A phenylalanine on a β-strand, beside a helix rich in polar side chains, marks this site on the ribonuclease P protein component from Akkermansiaceae. The binder is a nanobody, numbered sequentially along its chain. All structures and binding effects described here are inferred by computation, not observed.

Target: MTRAYEFAKVRSDGASSAGRLLVLSAAALPDPATESRFGIICTKKVGNAVLRNLLRRRIREILRQHGAPLASGYHVVVILRWRAAEADYAHLDKDFRKTLLRLQTQLNAKRTPAPCTA

Starting nanobody: EVQLLESGGGEVQPGGSLRLSCAASGFTFSDYSMSWYRQAPGKQREWVSTITDSGIIQYAESVKGRFTISRDNAKNTLYLQMSSLRAEDTAVYYCARWVIRMPGDPGPRGNVWGQGTLVTVKP

Folding the sequences together gives this model.
């Protein structure tokens, strides 16, 4: 499986939310009790290998601290945008948390369809 | 082996309170983030709250201000204090240990779940 194929499947089957520094996408797995799978996409457009590894490490830590809403039942992709190259940890963390709230709203709408009131 | 055992569920009137406990064994409890999830009849399991190993706490918007998560690392126990309970809080509540894993990451496999404890808020 390629990253591009996995990304396209997550976007087609799930929800996406774009922040200034990153994009979060999540697709529900068939069994909500299944451990979520996480992917980080950080292309060469963002920077050199040293910077990309730093950004991946920062995203892993941010996910550890705040990713619990996505920890079960999802295939999750975090995509670093080119502006992330200039962001410190605090800005990346804040952008992640705001983006996650928006993503959760989309995911909740898919889980709990609007009430059908007659 | 890793085990999580929930307790404290029961029936309660709207506006009432309950305290759930989760006894953990088989791992170093203080090293892990711990979460509560719930599953109402006919619905998907949903995240409720998390307390990380570093003490960061998050709540789902639907429970914020009414539920309080805590942990006692000396007793290997996770807690959920629920107050101002509503009919929509009726569910089986699950304790969970979780980790973030990327392909190729070392470490424990998967989330670990308890058997669940039923909370019923009478209409």
């Amino acid at each position: 499986m390629t990253r591009a194929y996995e990304f396209a499947k997550v976007r087609s089957d799930g929800a996406s939310s774009a922040g200034r520094l990153l994009v979060l996408s999540a697709a529900a797995l068939p069994d909500p009790a299944t451990e979520s799978r996480f992917g980080i996409i950080c292309t060469k457009k963002v920077g050199n290998a040293v910077l990309r590894n730093l950004l991946r490490r920062r995203i892993r830590e941010i996910l550890r601290q705040h990713g619990a809403p996505l920890a079960s039942g999802y295939h999750v992709v975090v995509i670093l945008r080119w502006r992330a190259a200039e962001a410190d940890y605090a800005h990346l963390d804040k952008d992640f948390r705001k983006t996650l709230l928006r993503l959760q709203t989309q995911l909740n709408a898919k889980r709990t369809p609007a009430p059908c009131t007659a | 082996e890793v085990q999580l055992l929930e307790s404290g569920g029961g029936e309660v009137q709207p506006g009432g309170s309950l305290r759930l406990s989760c006894a953990a064994s088989g791992f170093t409890f203080s090293d892990y983030s711990m979460s509560w999830y719930r599953q109402a009849p006919g619905k998907q399991r949903e995240w409720v709250s998390t307390i990380t190993d570093s003490g960061i706490i998050q709540y789902a918007e639907s429970v914020k201000g009414r539920f309080t998560i805590s942990r006692d690392n000396a007793k290997n126990t996770l807690y959920l204090q629920m107050s101002s309970l509503r009919a929509e809080d009726t569910a089986v509540y699950y304790c969970a240990r979780w980790v973030i894993r990327m392909p190729g990451d070392p470490g424990p496999r998967g989330n670990v779940w308890g058997q669940g404890t039923l909370v019923t808020v009478k209409p």

That phenylalanine, target F38, meets I100 and M102 of the nanobody's CDR3 loop, while CDR2 lies along target R64, Q65 and H66. Residues belong to the binder unless assigned to the target. Each mutant is made from, and compared with, the reference: the best design so far.

## Mutant 1: Q58L

Q58, in CDR2, hydrogen-bonds to the backbone of target H66. The Q58L substitution is predicted to be about neutral for affinity, and is not kept. Leucine loses the bond but still rests against that histidine, and new contacts from W98 to target F38 and R64 may compensate.

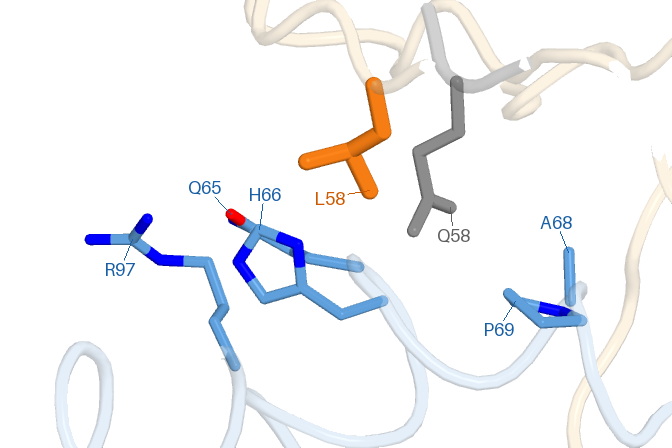
Q58L near target H66 and P69, with the old side chain gray, the new one orange and target residues blue. Dashes in these pictures mark polar contacts in a single prediction; the text goes by what most predictions agree on, which may be fewer bonds.

## Mutant 2: D53E

D53, in CDR2, forms a salt bridge with target R64. Following D53E, the nanobody is expected to bind about as strongly as before, so the reference stands. The bridge survives, probably because the flexible arginine accommodates either length of acid.

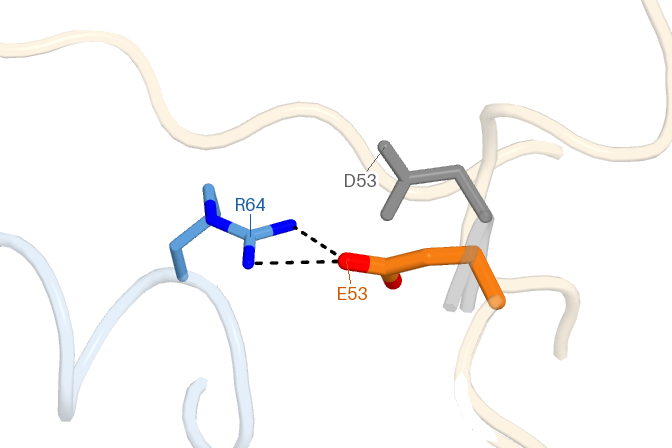
D53E beside target R64.

## Mutant 3: T50R

T50, in CDR2, sits against target A68. Predicted affinity after T50R stands far below that of the reference. No reliable binding arrangement emerges, so the cause is uncertain, though a long, charged side chain may not fit here.

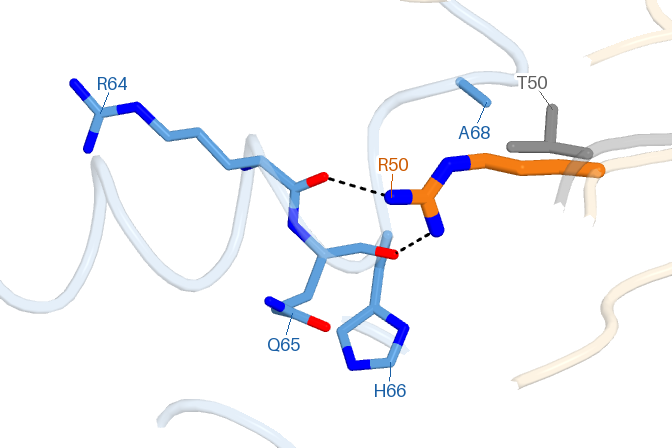
T50R with target R64, Q65, H66 and A68.

## Mutant 4: D31I

D31, in CDR1, makes no lasting contact with the target. The D31I mutant is predicted to bind better and becomes the reference. Isoleucine does not engage the target either, so the contacts leave this gain unexplained.

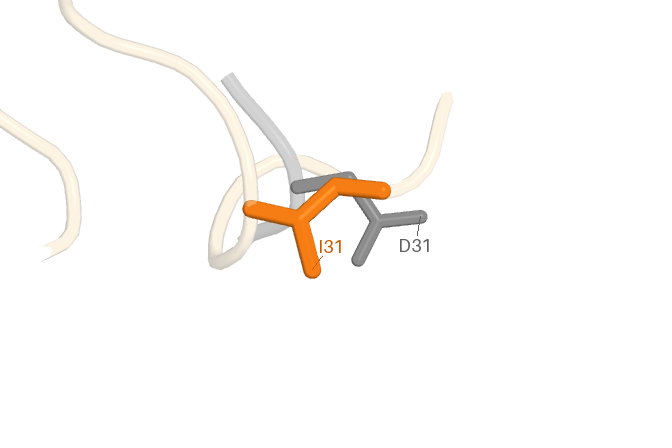
D31I, with no target residue close enough to draw.

## Mutant 5: N111K

N111, in CDR3, hydrogen-bonds to the backbone of target A71. The N111K substitution greatly reduces computed affinity. Lysine gives up that bond and only grazes target A33, T34 and E35, suggesting that a long cation finds no good seat here.

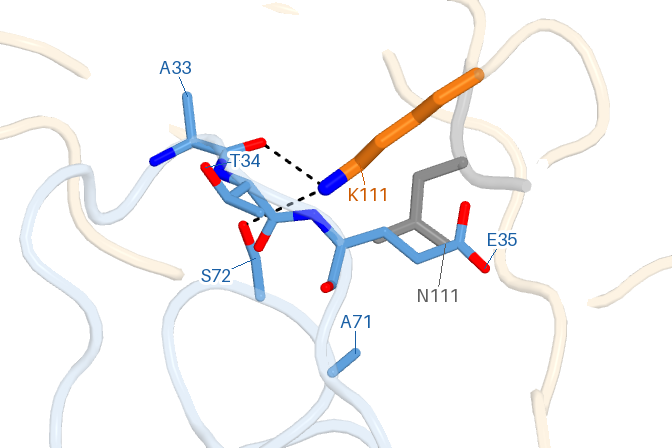
N111K near target A33, E35 and A71.

## Mutant 6: P103E

P103, in CDR3, just brushes target F38. Following P103E, modelled binding is about as strong as before, and the reference is unchanged. Glutamate has the backbone NH that proline lacks; it makes a main-chain hydrogen bond with target F38 and also bonds to target H75. Losses elsewhere, including the bond from N111 to target A71, may cancel the benefit.

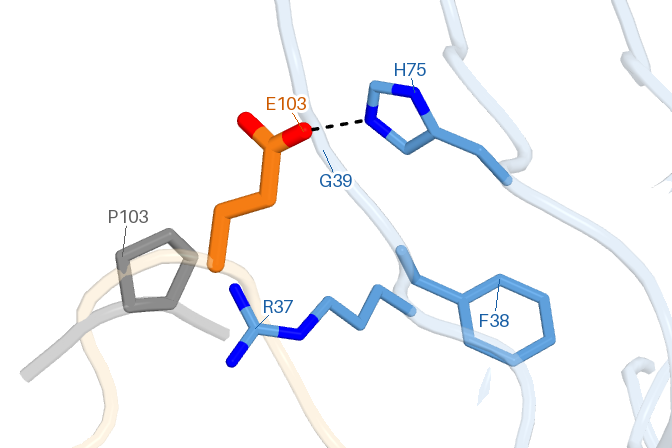
P103E beside target F38, G39 and H75.

## Mutant 7: I100P

I100, in CDR3, lies against target F38 and L63. Expected affinity after I100P stands roughly level with that of the reference, which stays in place. Proline covers the same hydrophobic patch and reaches target R64, while S54 loses its hydrogen bond to target Q65, apparently an even trade.

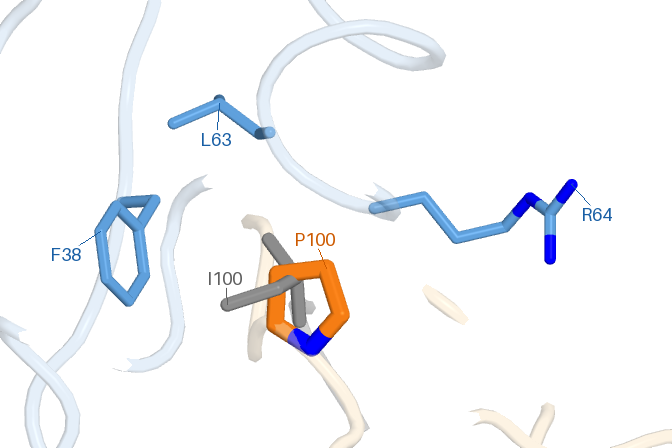
I100P against target F38, L63 and R64.

## Mutant 8: Q58Y

Q58 touches target H66 and P69 and bonds to the histidine's backbone. The Q58Y mutation is predicted to leave the nanobody far less able to bind. Tyrosine bonds to the histidine's side chain instead, and S54 loses its bond to target Q65. The bulky ring may unsettle CDR2.

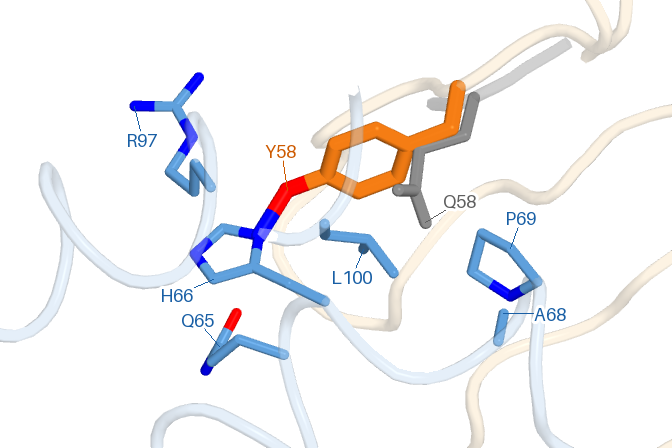
Q58Y near target H66, P69 and L100.

## Mutant 9: D53Y+P103E+N111S

D53 pairs with target R64, P103 skims target F38, and N111 bonds to the backbone of target A71. The D53Y+P103E+N111S combination enhances predicted affinity and joins D31I in the reference.

Y53 trades the salt bridge for hydrogen bonds to target E61, R64 and Q65. E103 again bonds to target F38 and H75, while S111 scarcely reaches target E35. Engaging helix and strand together plausibly accounts for the gain, but no single mutation can take the credit.

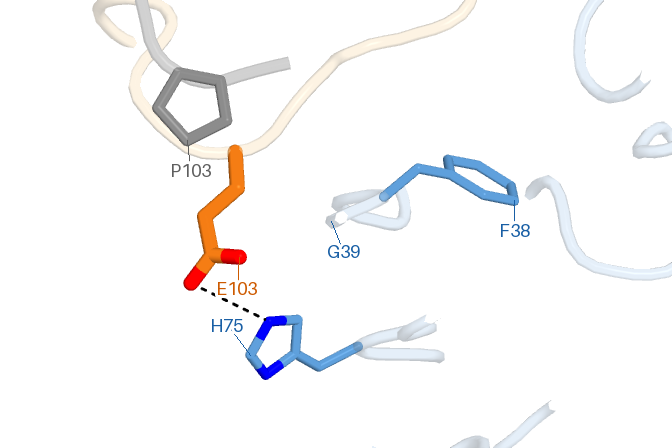
P103E with target F38, G39 and H75.

## Mutant 10: T52S+R101M+R109I

T52, in CDR2, hydrogen-bonds to target Q65. In CDR3, R101 lies along target E35 and R37, and R109 grazes that same glutamate. Following T52S+R101M+R109I, the nanobody is expected to bind more weakly.

Serine loses the bond to target Q65. M101 retains a backbone bond with target F38 but leaves target R37, and I109 has no persistent partner. Either the lost bond or the removal of positive charge near target E35 could be responsible.

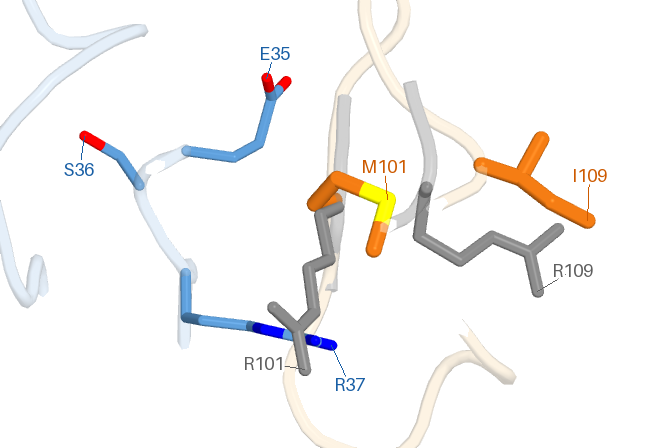
R101M and R109I near target E35, S36 and R37.

## Mutant 11: I57T+M102F+P106G

M102 nestles among target F38, I40, R60 and L63, whereas I57 in CDR2 and P106 in CDR3 lack stable target contacts. Computed affinity after I57T+M102F+P106G stands below that of the reference. F102 misses target I40, perhaps because a rigid ring follows the surface less well than methionine. Glycine could also loosen CDR3, and the effects cannot be separated.

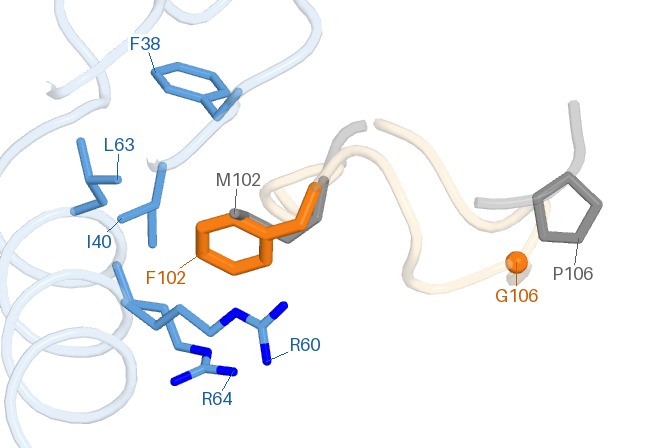
M102F and P106G with target F38, I40, R60 and L63.

## Mutant 12: T52K+W98Y+G110E

T52 bonds to target Q65; in CDR3, W98 covers target R64, G67, A68 and A71, and G110 brushes target E35. The T52K+W98Y+G110E mutant is predicted to be much less able to bind.

K52 still bonds to target Q65 and Y98 bonds to the target backbone, yet the nanobody shifts and Y53 loses its bonds to target E61 and Q65. E110 also brings an acid near target E35. New hydrogen bonds seem not to repay a disturbed fit.

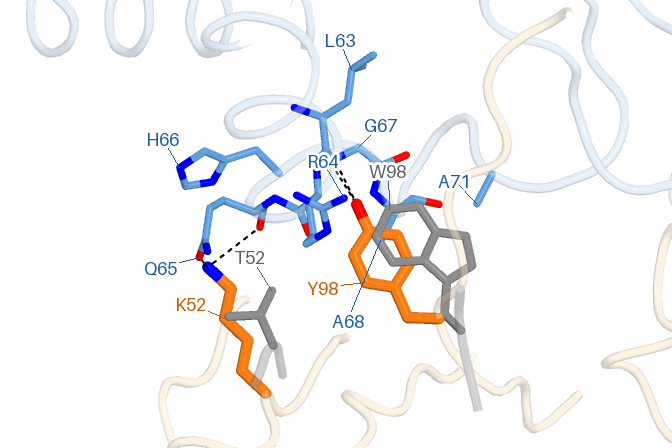
W98Y and T52K near target R64, Q65, G67 and A68.

## Mutant 13: I56Q+E103M+S111R

I56, in CDR2, rests on target Q65 and H66, E103 bonds to target F38 and H75, and S111 skims target E35. The I56Q+E103M+S111R combination reduces modelled affinity.

Q56 makes only faint contact. M103 spreads as far as target F7 but loses the bond to target H75, while R111 bonds to target E35, A71 and S72. Lost packing at 56 or lost polar pairing at 103 may outweigh these additions.

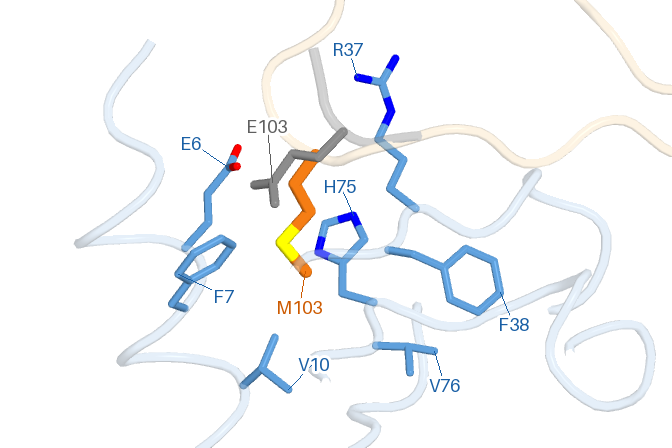
E103M among target F7, R37, F38 and H75.

## Mutant 14: S54H

S54, in CDR2, hydrogen-bonds to target Q65. Following S54H, predicted binding is far weaker. Histidine finds no lasting partner, T52 loses its bond to target Q65, I56 leaves that residue, and Y53 loses its bond to target E61. Since mutant 7 loses the serine's bond without penalty, disruption of the loop by a larger residue is the likelier cause.

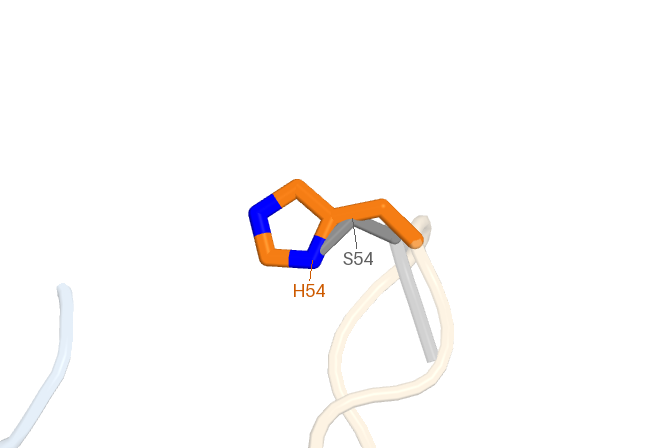
S54H, with the old binder laid onto the new pose and no target residue close enough to draw.

## Mutant 15: Q58Y

In the present reference, Q58 still bonds to the backbone of target H66 and touches target P69. Expected affinity after Q58Y stands below that of the reference. Tyrosine reaches target L100 and L101, but T52 and I56 loosen their hold on target Q65. As in mutant 8, the ring seems to fit at its neighbours' expense.

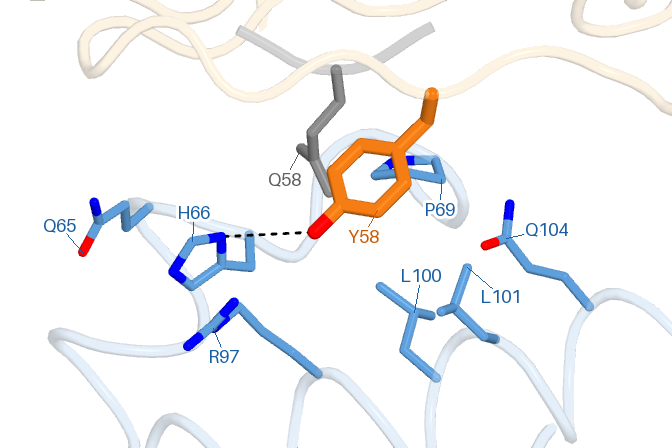
Q58Y with target H66, P69, L100 and L101.

## Mutant 16: W98G+G110Y+S111H

W98 spans target R64, G67, A68 and A71, while G110 and S111 lightly touch target E35. The W98G+G110Y+S111H mutant is predicted to be far less able to bind. Glycine leaves the tryptophan's patch vacant, and Y110 and H111 reach only target E35. Losing the broad indole is the likeliest cause, although this mutant does not isolate it.

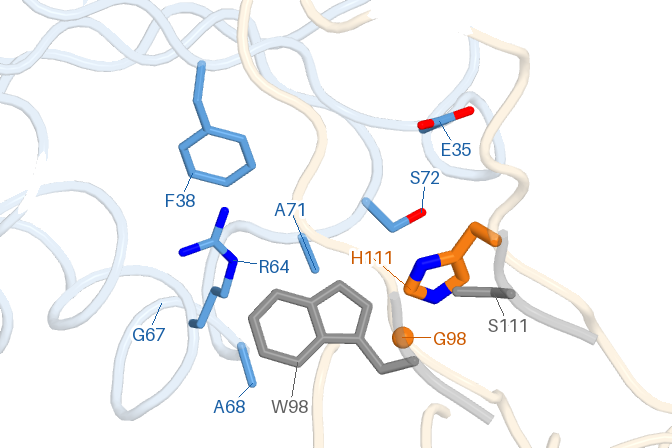
W98G and S111H with target E35, G67, A68 and A71.

## Mutant 17: I100P

I100 now contacts target F38, L63 and R64. The I100P substitution enhances predicted affinity and is kept. Proline preserves those contacts; S33 now meets target Q65 and Y37 bonds to the backbone of target A68, although T52 and S54 lose their bonds to target Q65. Because the same mutation is neutral in mutant 7, its benefit appears to depend on the changes from mutant 9, perhaps by stiffening a loop now anchored through E103.

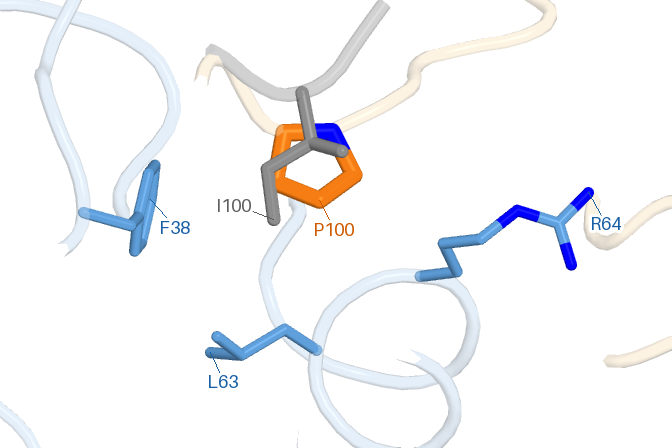
I100P beside target F38, L63 and R64.

## The resulting design

The best design is mutant 17, carrying D31I+D53Y+I100P+P103E+N111S. It is predicted to bind far better than the starting nanobody, and its interface is modelled with confidence.

Final nanobody: EVQLLESGGGEVQPGGSLRLSCAASGFTFSIYSMSWYRQAPGKQREWVSTITYSGIIQYAESVKGRFTISRDNAKNTLYLQMSSLRAEDTAVYYCARWVPRMEGDPGPRGSVWGQGTLVTVKP

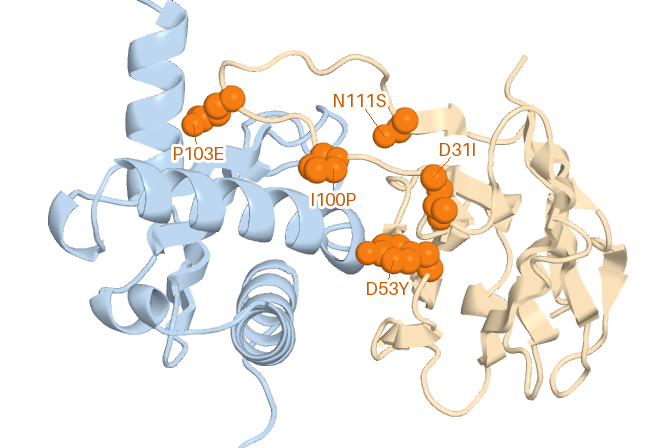
The whole final complex, with the target pale blue, the binder pale orange and side chains that differ from the start as orange spheres.

## What the target asks of a binder

The predictions favor hydrophobic cover around target F38 and L63, bordered by hydrogen bonds. In CDR3, that means a broad tryptophan at 98 over the small target residues G67, A68 and A71, a compact proline at 100, and a flexible methionine at 102 reaching target I40. The backbones of R101 and E103 pair with target F38, while their side chains meet target E35 and H75 respectively. Framework Y37 and W47 close around target A68.

Along the helix, the favored design has a hydrogen-bonding tyrosine at 53 for target E61 and Q65, small residues at 50 and 54, and isoleucine at 56. Isoleucine at 31 also helps, for reasons the interface does not reveal.

The predictions disfavor arginine at 50, histidine at 54, tyrosine at 58 and lysine at 111. Replacing W98, R101 or M102 also looks unfavorable, though only combined mutations support this. Extra contacts offer little when neighbours lose their grip, and mutations that are neutral at first, as P103E and I100P are, can belong in a design with higher predicted affinity once their surroundings change.